A Minibinder for an Acidic, Leucine-Lined Site on a DAK2 Domain

A glutamate stood out from a helix of the target, with leucines on either side and more acidic residues nearby. That target was a DAK2 domain from Actinomycetota, and the design set against it was a helical minibinder of 69 residues. Every structure and every effect on binding described here was computed, and none was measured.

The target sequence: MSFPSQISAIELLSAFRSIAQVVAEHEQALNRLQTEDEEDSGSAWESAREQELESEQGLEGEQGLEGEQGLEGESNPGVRENLRSDTSDSTGSDFDGTDFAGTDFAGTDLAGTDLARTLAAAVAVADGAADMAHLFDGLRRGAAEGAAGPAGQSLATVFSGLAEVLCNLDHLDGAGLALGLEVAAELLASQENGQNRGAMAAVLAATAAGALSAVDDGADLAEVVITAADEGLEELELGPQSNPDLADRGVVDAAAAGFLLMLDTLASVLTGEPLPSPPEDAPRLITGGLQFVVRCEVVAHEGCGLESANWLESTWHELGTLKLFDGIGPIWKAELLTTLPGEAVEAIFAVGRPQNLHIGLPTEPS

The starting binder: MDYSSLIDRSLYRRLRSKIEALIEDGEELGEPEEVLERLPPLRSIFLIYGITDEETIEWIAEIIEELER

Structure prediction before any mutation:
Amino acid sequence: MSFPSQISAIELLSAFRSIAQVVAEHEQALNRLQTEDEEDSGSAWESAREQELESEQGLEGEQGLEGEQGLEGESNPGVRENLRSDTSDSTGSDFDGTDFAGTDFAGTDLAGTDLARTLAAAVAVADGAADMAHLFDGLRRGAAEGAAGPAGQSLATVFSGLAEVLCNLDHLDGAGLALGLEVAAELLASQENGQNRGAMAAVLAATAAGALSAVDDGADLAEVVITAADEGLEELELGPQSNPDLADRGVVDAAAAGFLLMLDTLASVLTGEPLPSPPEDAPRLITGGLQFVVRCEVVAHEGCGLESANWLESTWHELGTLKLFDGIGPIWKAELLTTLPGEAVEAIFAVGRPQNLHIGLPTEPS
Amino acid sequence: MDYSSLIDRSLYRRLRSKIEALIEDGEELGEPEEVLERLPPLRSIFLIYGITDEETIEWIAEIIEELER
């Protein structure tokens, strides 16, 4: 089978739409790299057994508990505090501003969410582009305007670097991609503090080196992308060697993993292979299905406090659109829109018992 | 084992390479579950791509069987 040696801007815009969709579908999987504290958590998210509330793993570092470090004197980031620190009216305004930014770097921004948002903004601004100049001008501007958090800013920098090369081409080919990746990697490196193995700048540099090597070997565009992604994955695995937080959690850098998912998706588009699929327990857009409103009060079991409320909130958030959750005090109030009302109610019994429970169809206008 | 995607084939090849390296270093492999526990960064990548620990353990068992042939 022969693959195209180049693709047009229209074809590449279509590929970016697929890439944005794939990243959005993997949003929670990428976020879990930053929120889960134990290796075994990953297998739990793919098992229906893990949605049974009796699993103690549900309390350990599921996304809802990511804020446990908020209690340490290390000025733990607002990740855990958000619900608790609303009592202090924080001062988040202007103490010595800088202290809290550095301390809160512990990841209040989630790479999967931030990449998905930034990509969506980039594609939206590039919509309708019919040549490479308009495509990459739109991607660059859309990403820069829509960037959220460190991962979004890194992606915007990547698009800026790609645009410096690719805006000047009539089509995307392997040589153009390799040079674009090299410029993107150089821009990222110039903006990062320190050099970290397995982080975004190093992964980009590895992808550029792989792409250039493939071009030198006479590879077509698809093989250039495949080789770039393979070299990037090798570098991504090295994150624990230079980042103690990744080593302690046994994971890889989430933003860099998200970028490589974009390259792998491009390779799949170019080869006609199936696009990457998210983990099966990841939330899916539920359209056209019969949805229910679950509304209730939860009387917490003795001994079930803030951690249990956070667990239930996170669990319900995975089951649908959480309209209301107030987990303060001995009686919690919650409202969820879900296609899985039975599982939502079952989750309540792990931490309490429902009162005034209503399950019905959403018949009111919003 | 059905490797229907480009990415699955790439990840399988990478897993095989890691296992070959463990053998070359003289490591006693033990059970497939124990081998997986020694590869946390790769495991986390697999999970992002929707490959469960159970599936990865099956891949490891298959790789070990092939290498013992």

The glutamate was E237. The binder's first helix faced it and the target's D230 and E273, while the third helix lay against a leucine-rich surface. Each variant was compared with the template, the best design up to that point.

The first variant combined I to L at position 7, R to W at position 14 and I to L at position 48, and was strongly disfavored by the calculation. No reliable pose emerged. The binder's R14 had formed a salt bridge with target E237 and a hydrogen bond to the D230 backbone. Tryptophan lacks that charge, but the reshaped side chains at 7 and 48 could also have mattered.

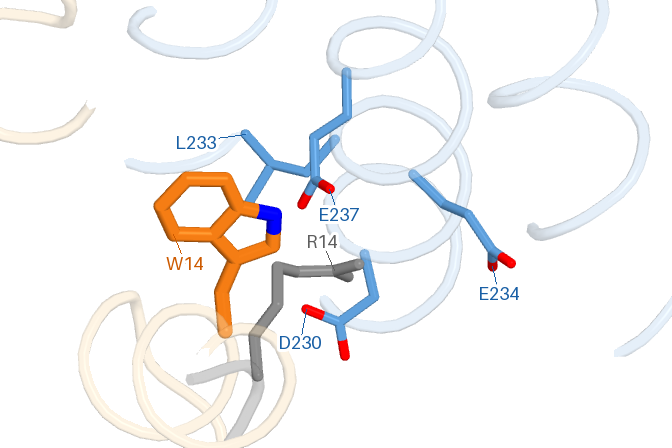
R to W at position 14, overlaid on the template pose near target D230, L233, E234 and E237, with the old side chain gray, the new one orange and target residues blue. Dashes in these pictures mark polar contacts in a single prediction; the text follows the consensus of the predictions, so the two can differ.

S to K at position 4, R to E at position 9 and R to K at position 14 brought a large predicted loss. The binder could not be placed with confidence. Its R9 had paired with target E273, so a glutamate there may have turned attraction into repulsion.

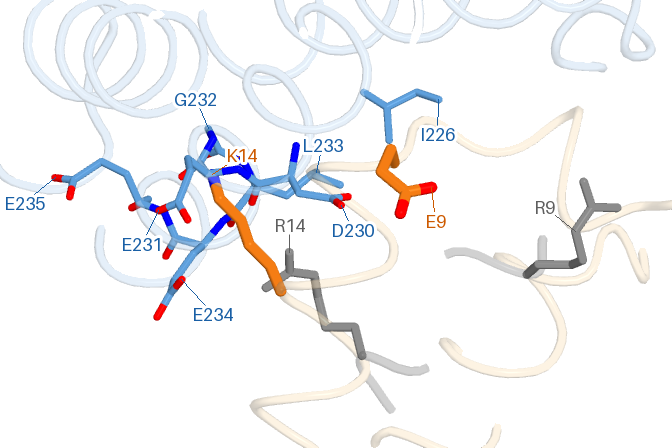
R to K at position 14 and R to E at position 9, overlaid on the template pose near target D230, L233 and E234.

With L to H at position 6, R to Y at position 14 and Y to I at position 49, the design was predicted to bind far more weakly. Its pose was uncertain. Binder L6 had rested on target I226 and A267, and binder Y49 had hydrogen-bonded to D264, which an isoleucine side chain cannot do. No single mutation could be blamed.

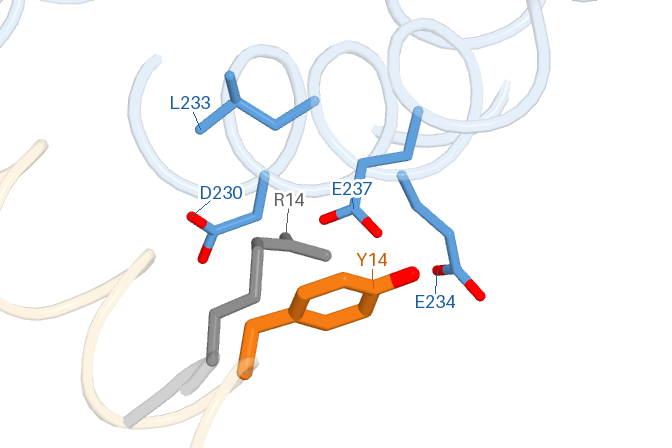
R to Y at position 14, overlaid on the template pose beside target D230, L233, E234 and E237.

S to I at position 5, on its own, was heavily disfavored by the calculation and left no dependable pose. This loop serine had only grazed target E273 and P274, so the contacts did not explain the result.

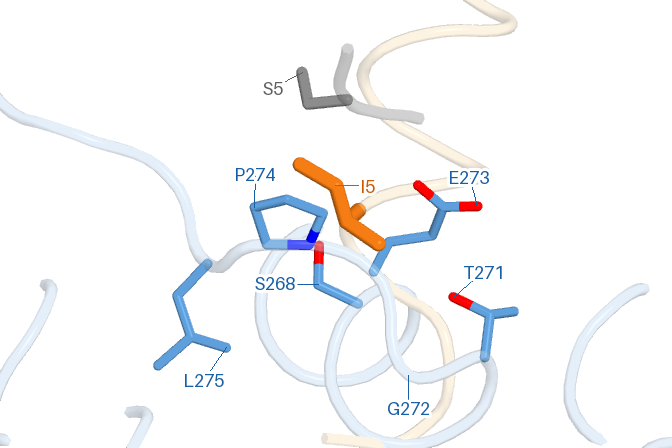
S to I at position 5, overlaid on the template pose near target T271, E273 and P274.

Next came S to T at position 5, I to V at position 7 and I to V at position 48, for a large predicted loss. The placement was again unresolved. Binder I7 had touched target D264 and P276, and I48 had touched L30 and L33. Valine shortens both side chains, although position 5 had already proved sensitive alone.

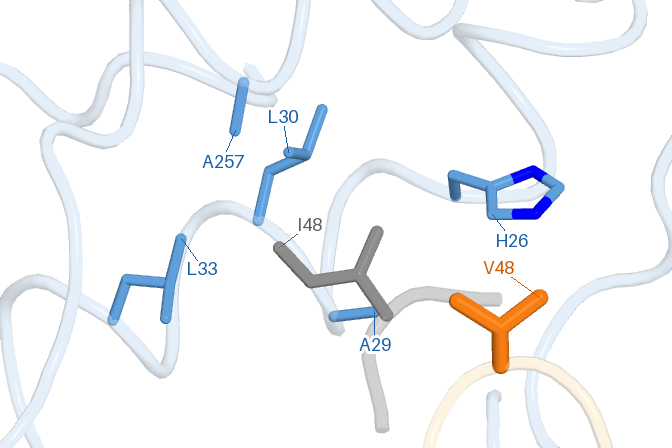
I to V at position 48, overlaid on the template pose among target H26, A29, L30 and L33.

The variant with R to H at position 14, R to Q at position 43 and G to Y at position 50 was predicted to bind much more weakly, with no trustworthy pose. Of the binder residues replaced, only R14 had been firmly engaged. Histidine, shorter and mostly neutral, may not have held target E237, and losing the flexible loop glycine may have added strain.

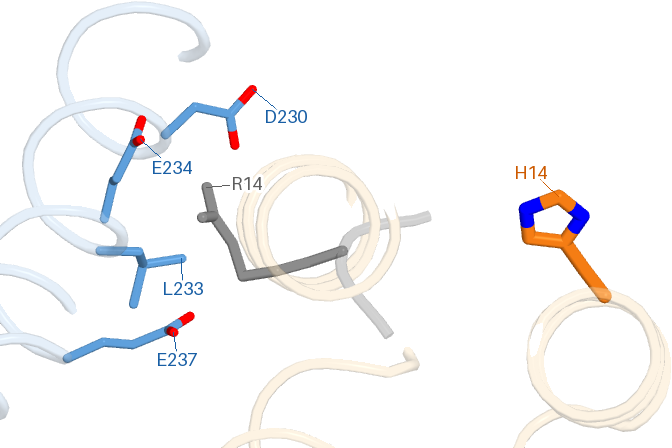
R to H at position 14, overlaid on the template pose near target D230, L233, E234 and E237.

S to N at position 10, R to L at position 43 and L to W at position 47 were together strongly disfavored by the calculation. The binder shifted. Its new L43 reached target L290 and F292, and W47 reached A29, R32, P279 and L290. Meanwhile position 10 lost its hydrogen bond to target D230, and binder L6 and I7 lost contacts. New hydrophobic surface apparently did not make up for disturbing the first helix.

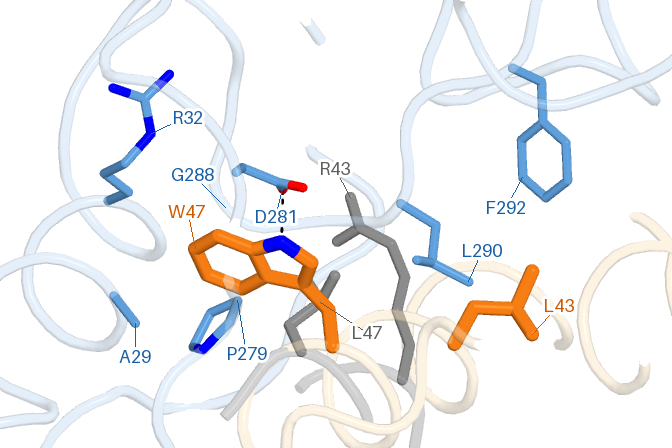
L to W at position 47 and R to L at position 43, with the old binder overlaid on the new pose near target A29, R32, P279, L290 and F292.

A large predicted loss followed R to N at position 13, L to S at position 47 and G to P at position 50. The complex could not be modelled reliably. Asparagine could not reproduce the salt bridge from binder R13 to target D230, and proline may have constrained the loop after the third helix.

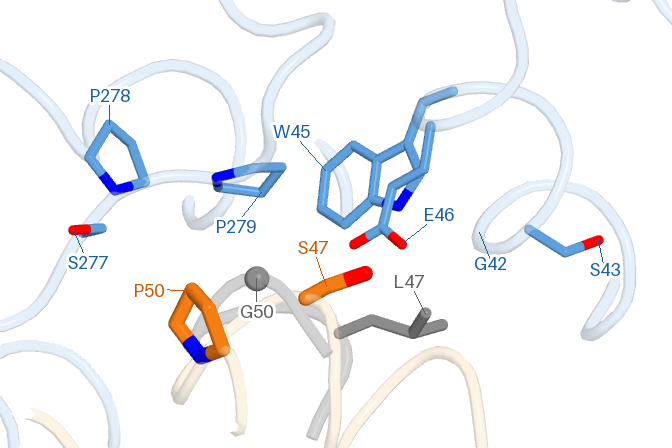
L to S at position 47 and G to P at position 50, overlaid on the template pose near target S277, P278 and P279.

S to R at position 10 was favored by the calculation, and this variant became the template. Serine had offered a hydrogen bond to target D230. Arginine formed salt bridges with both D230 and D264 and lay against I226. As the only mutation it earned the credit, probably because its long, positively charged side chain could span the neighboring aspartates.

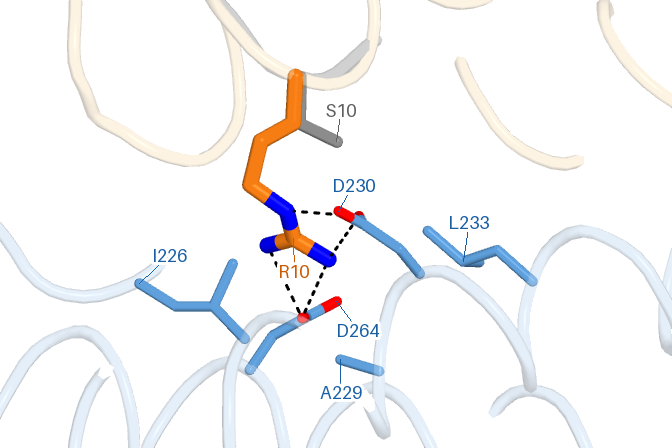
S to R at position 10 among target I226, A229, D230, L233 and D264.

On that template, I to N at position 7, I to W at position 45 and Y to V at position 49 gave a steep predicted loss and no credible pose. Binder I45 had nestled among target L233, L236 and V252, where tryptophan may have been too large. Valine also removed the hydroxyl that binder Y49 offered to D264.

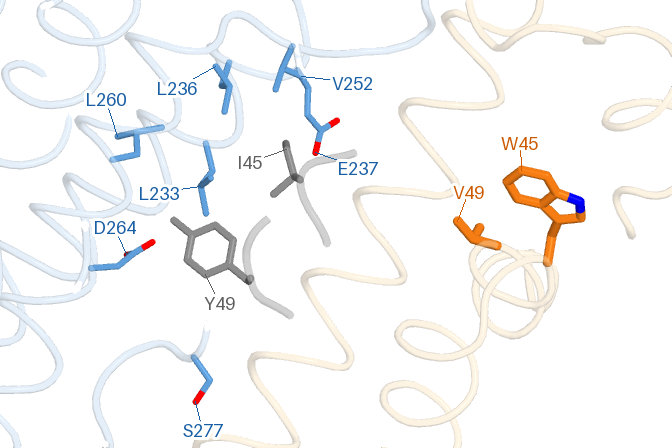
I to W at position 45 and Y to V at position 49, overlaid on the template pose near target L233, L236, V252 and D264.

K to R at position 18 left predicted binding essentially unchanged, and the template kept its lysine. Either side chain made the salt bridge to target E237, which suggested that the charge mattered more than the group carrying it.

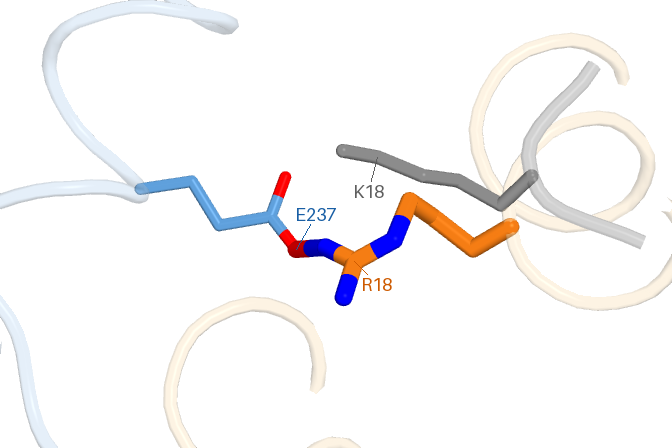
K to R at position 18 beside target E237.

With R to Y at position 14, E to A at position 37 and I to V at position 48, the design was predicted to bind more tightly and became the template. Binder Y14 replaced the salt bridge to target E237 with a hydrogen bond and laid its ring along L233, E234 and E237. Binder V48 still touched target L30 and L33, though a backbone hydrogen bond to H26 was gone. Position 37 had no steady contact before or after.

Both Y14 and V48 had appeared in disfavored variants, with other partners and without R10. Those losses therefore had not ruled them out, just as this gain could not be assigned to either.

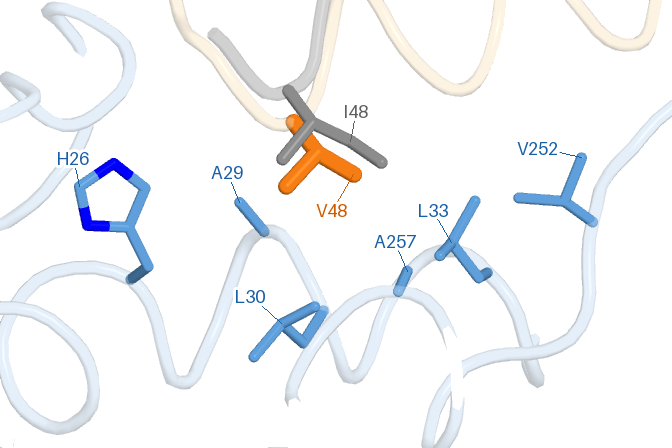
I to V at position 48 among target H26, A29, L30, L33 and V252.

L to K at position 6, R to A at position 10 and I to A at position 45 were sharply disfavored by the calculation. No pose was convincing. Together they put a charge against target I226 and A267, removed the link to D230 and D264, and probably left a gap beside L233 and L236.

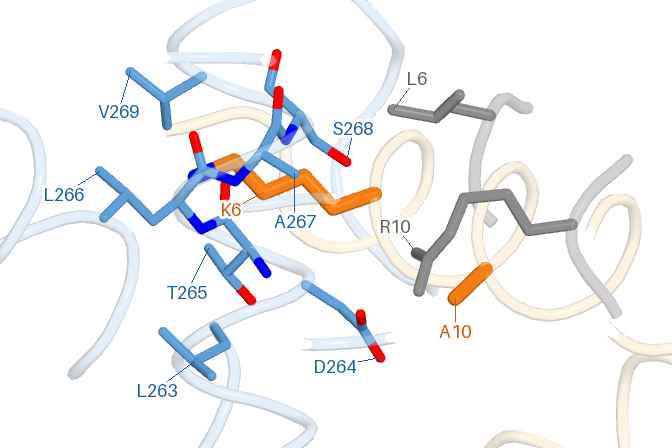
L to K at position 6 and R to A at position 10, overlaid on the template pose near target D264, A267 and S268.

R to A at position 10, Y to L at position 14 and P to G at position 40 produced a large predicted loss, with the placement in doubt. The new side chains could not bond to target D230, D264 or E237, and glycine may have loosened the binder's third helix near target G250.

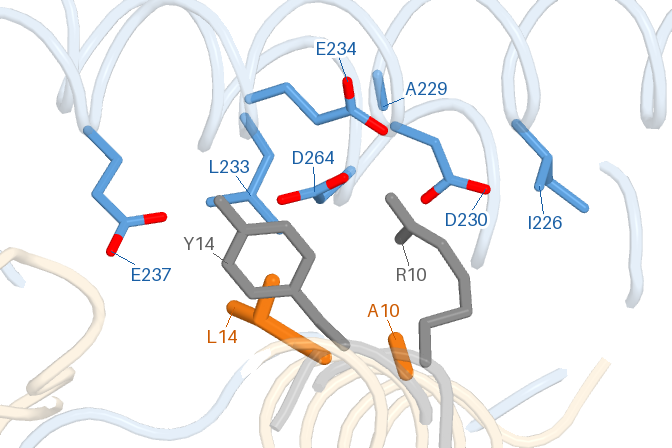
Y to L at position 14 and R to A at position 10, overlaid on the template pose near target D230, L233, E237 and D264.

P to Y at position 40 alone was predicted to bind far more weakly. Tyrosine kept the contact with target G250 and added E38, but the binder moved, and its Y14 and I45 no longer rested against E237. The compact proline seemed to let the helix sit where a bulky ring did not.

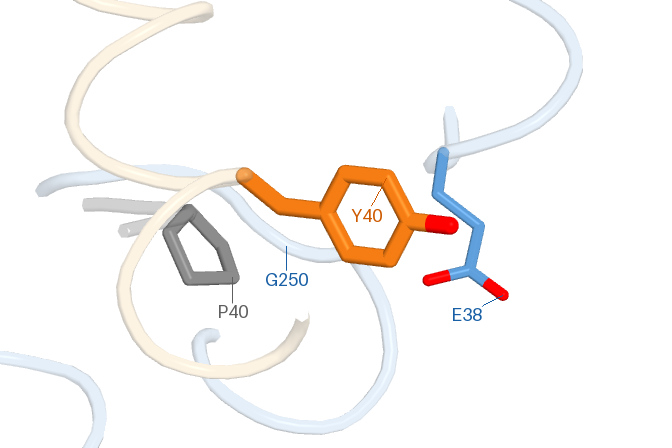
P to Y at position 40 beside target E38 and G250.

S to R at position 4, L to V at position 6 and R to K at position 43 led to a predicted loss, milder than the preceding ones. Binder V6 retained the leucine's partners, target I226, A267 and E273, while positions 4 and 43 stayed peripheral. Farther away, binder P40 and S44 lost their contacts with target G250, V251 and V252. The local contacts did not explain why.

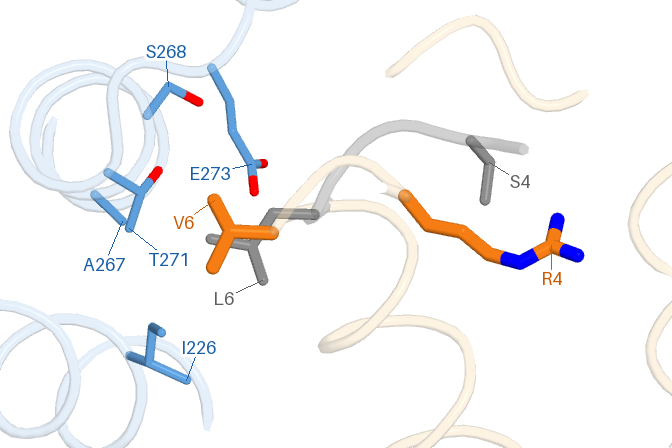
L to V at position 6 and S to R at position 4 near target I226, A267 and E273.

L to F at position 11, S to K at position 17 and K to R at position 18 yielded a predicted gain and were carried forward. Binder F11 settled against target L233, which leucine had only brushed. K17 made a salt bridge to target E234 where serine had no steady contact, and R18 kept its pairing with E237 while reaching L238. Since R18 alone had been neutral on an earlier template, F11 and K17 were plausible contributors, but neither was tested separately.

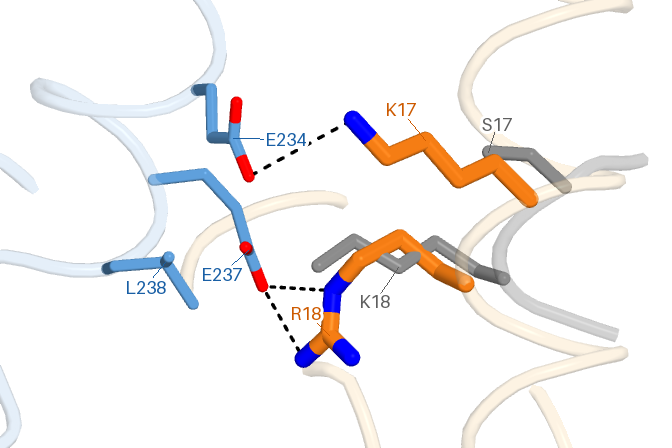
K to R at position 18 and S to K at position 17 beside target E234, E237 and L238.

That variant was the best overall. It carried R10, F11, Y14, K17, R18, A37 and V48, had a confidently modelled interface, and was predicted to bind far more tightly than the start.

The final binder: MDYSSLIDRRFYRYLRKRIEALIEDGEELGEPEEVLARLPPLRSIFLVYGITDEETIEWIAEIIEELER

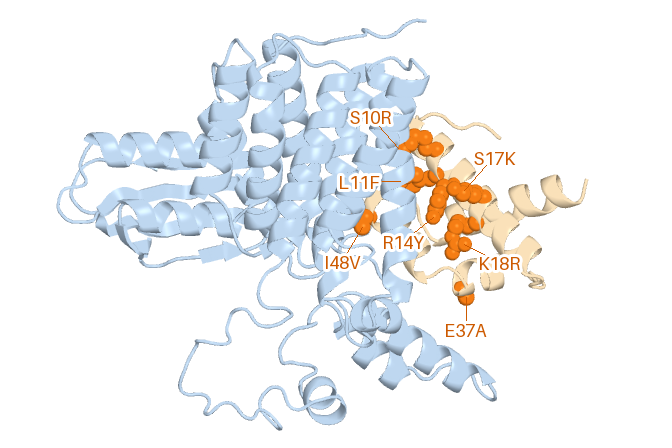
The final complex, with the target pale blue, the binder pale orange and side chains that differ from the start as orange spheres.

What the predictions favored was positive charge along the binder's first helix: R9 for target E273, R13 for D230, K17 for E234, and lysine or arginine at 18 for E237. The clearest evidence was for R10, spanning D230 and D264. Beside these charges, the best design covered target L233 with F11 and Y14, whose hydroxyl could also satisfy E237, and kept hydrophobic L6 and I7. On the third helix it placed I45 among the target's L233, L236 and V252, a branched aliphatic residue at 48 against L30 and L33, and Y49 within hydrogen-bonding reach of D264.

The predictions argued most directly against a bulky ring at binder position 40 and isoleucine at position 5. More tentatively, because the mutations came in groups, they disfavored removing or reversing charge at 9, 10 and 13, putting polar residues at 6 and 7, greatly resizing 45, and giving up the tyrosine at 49.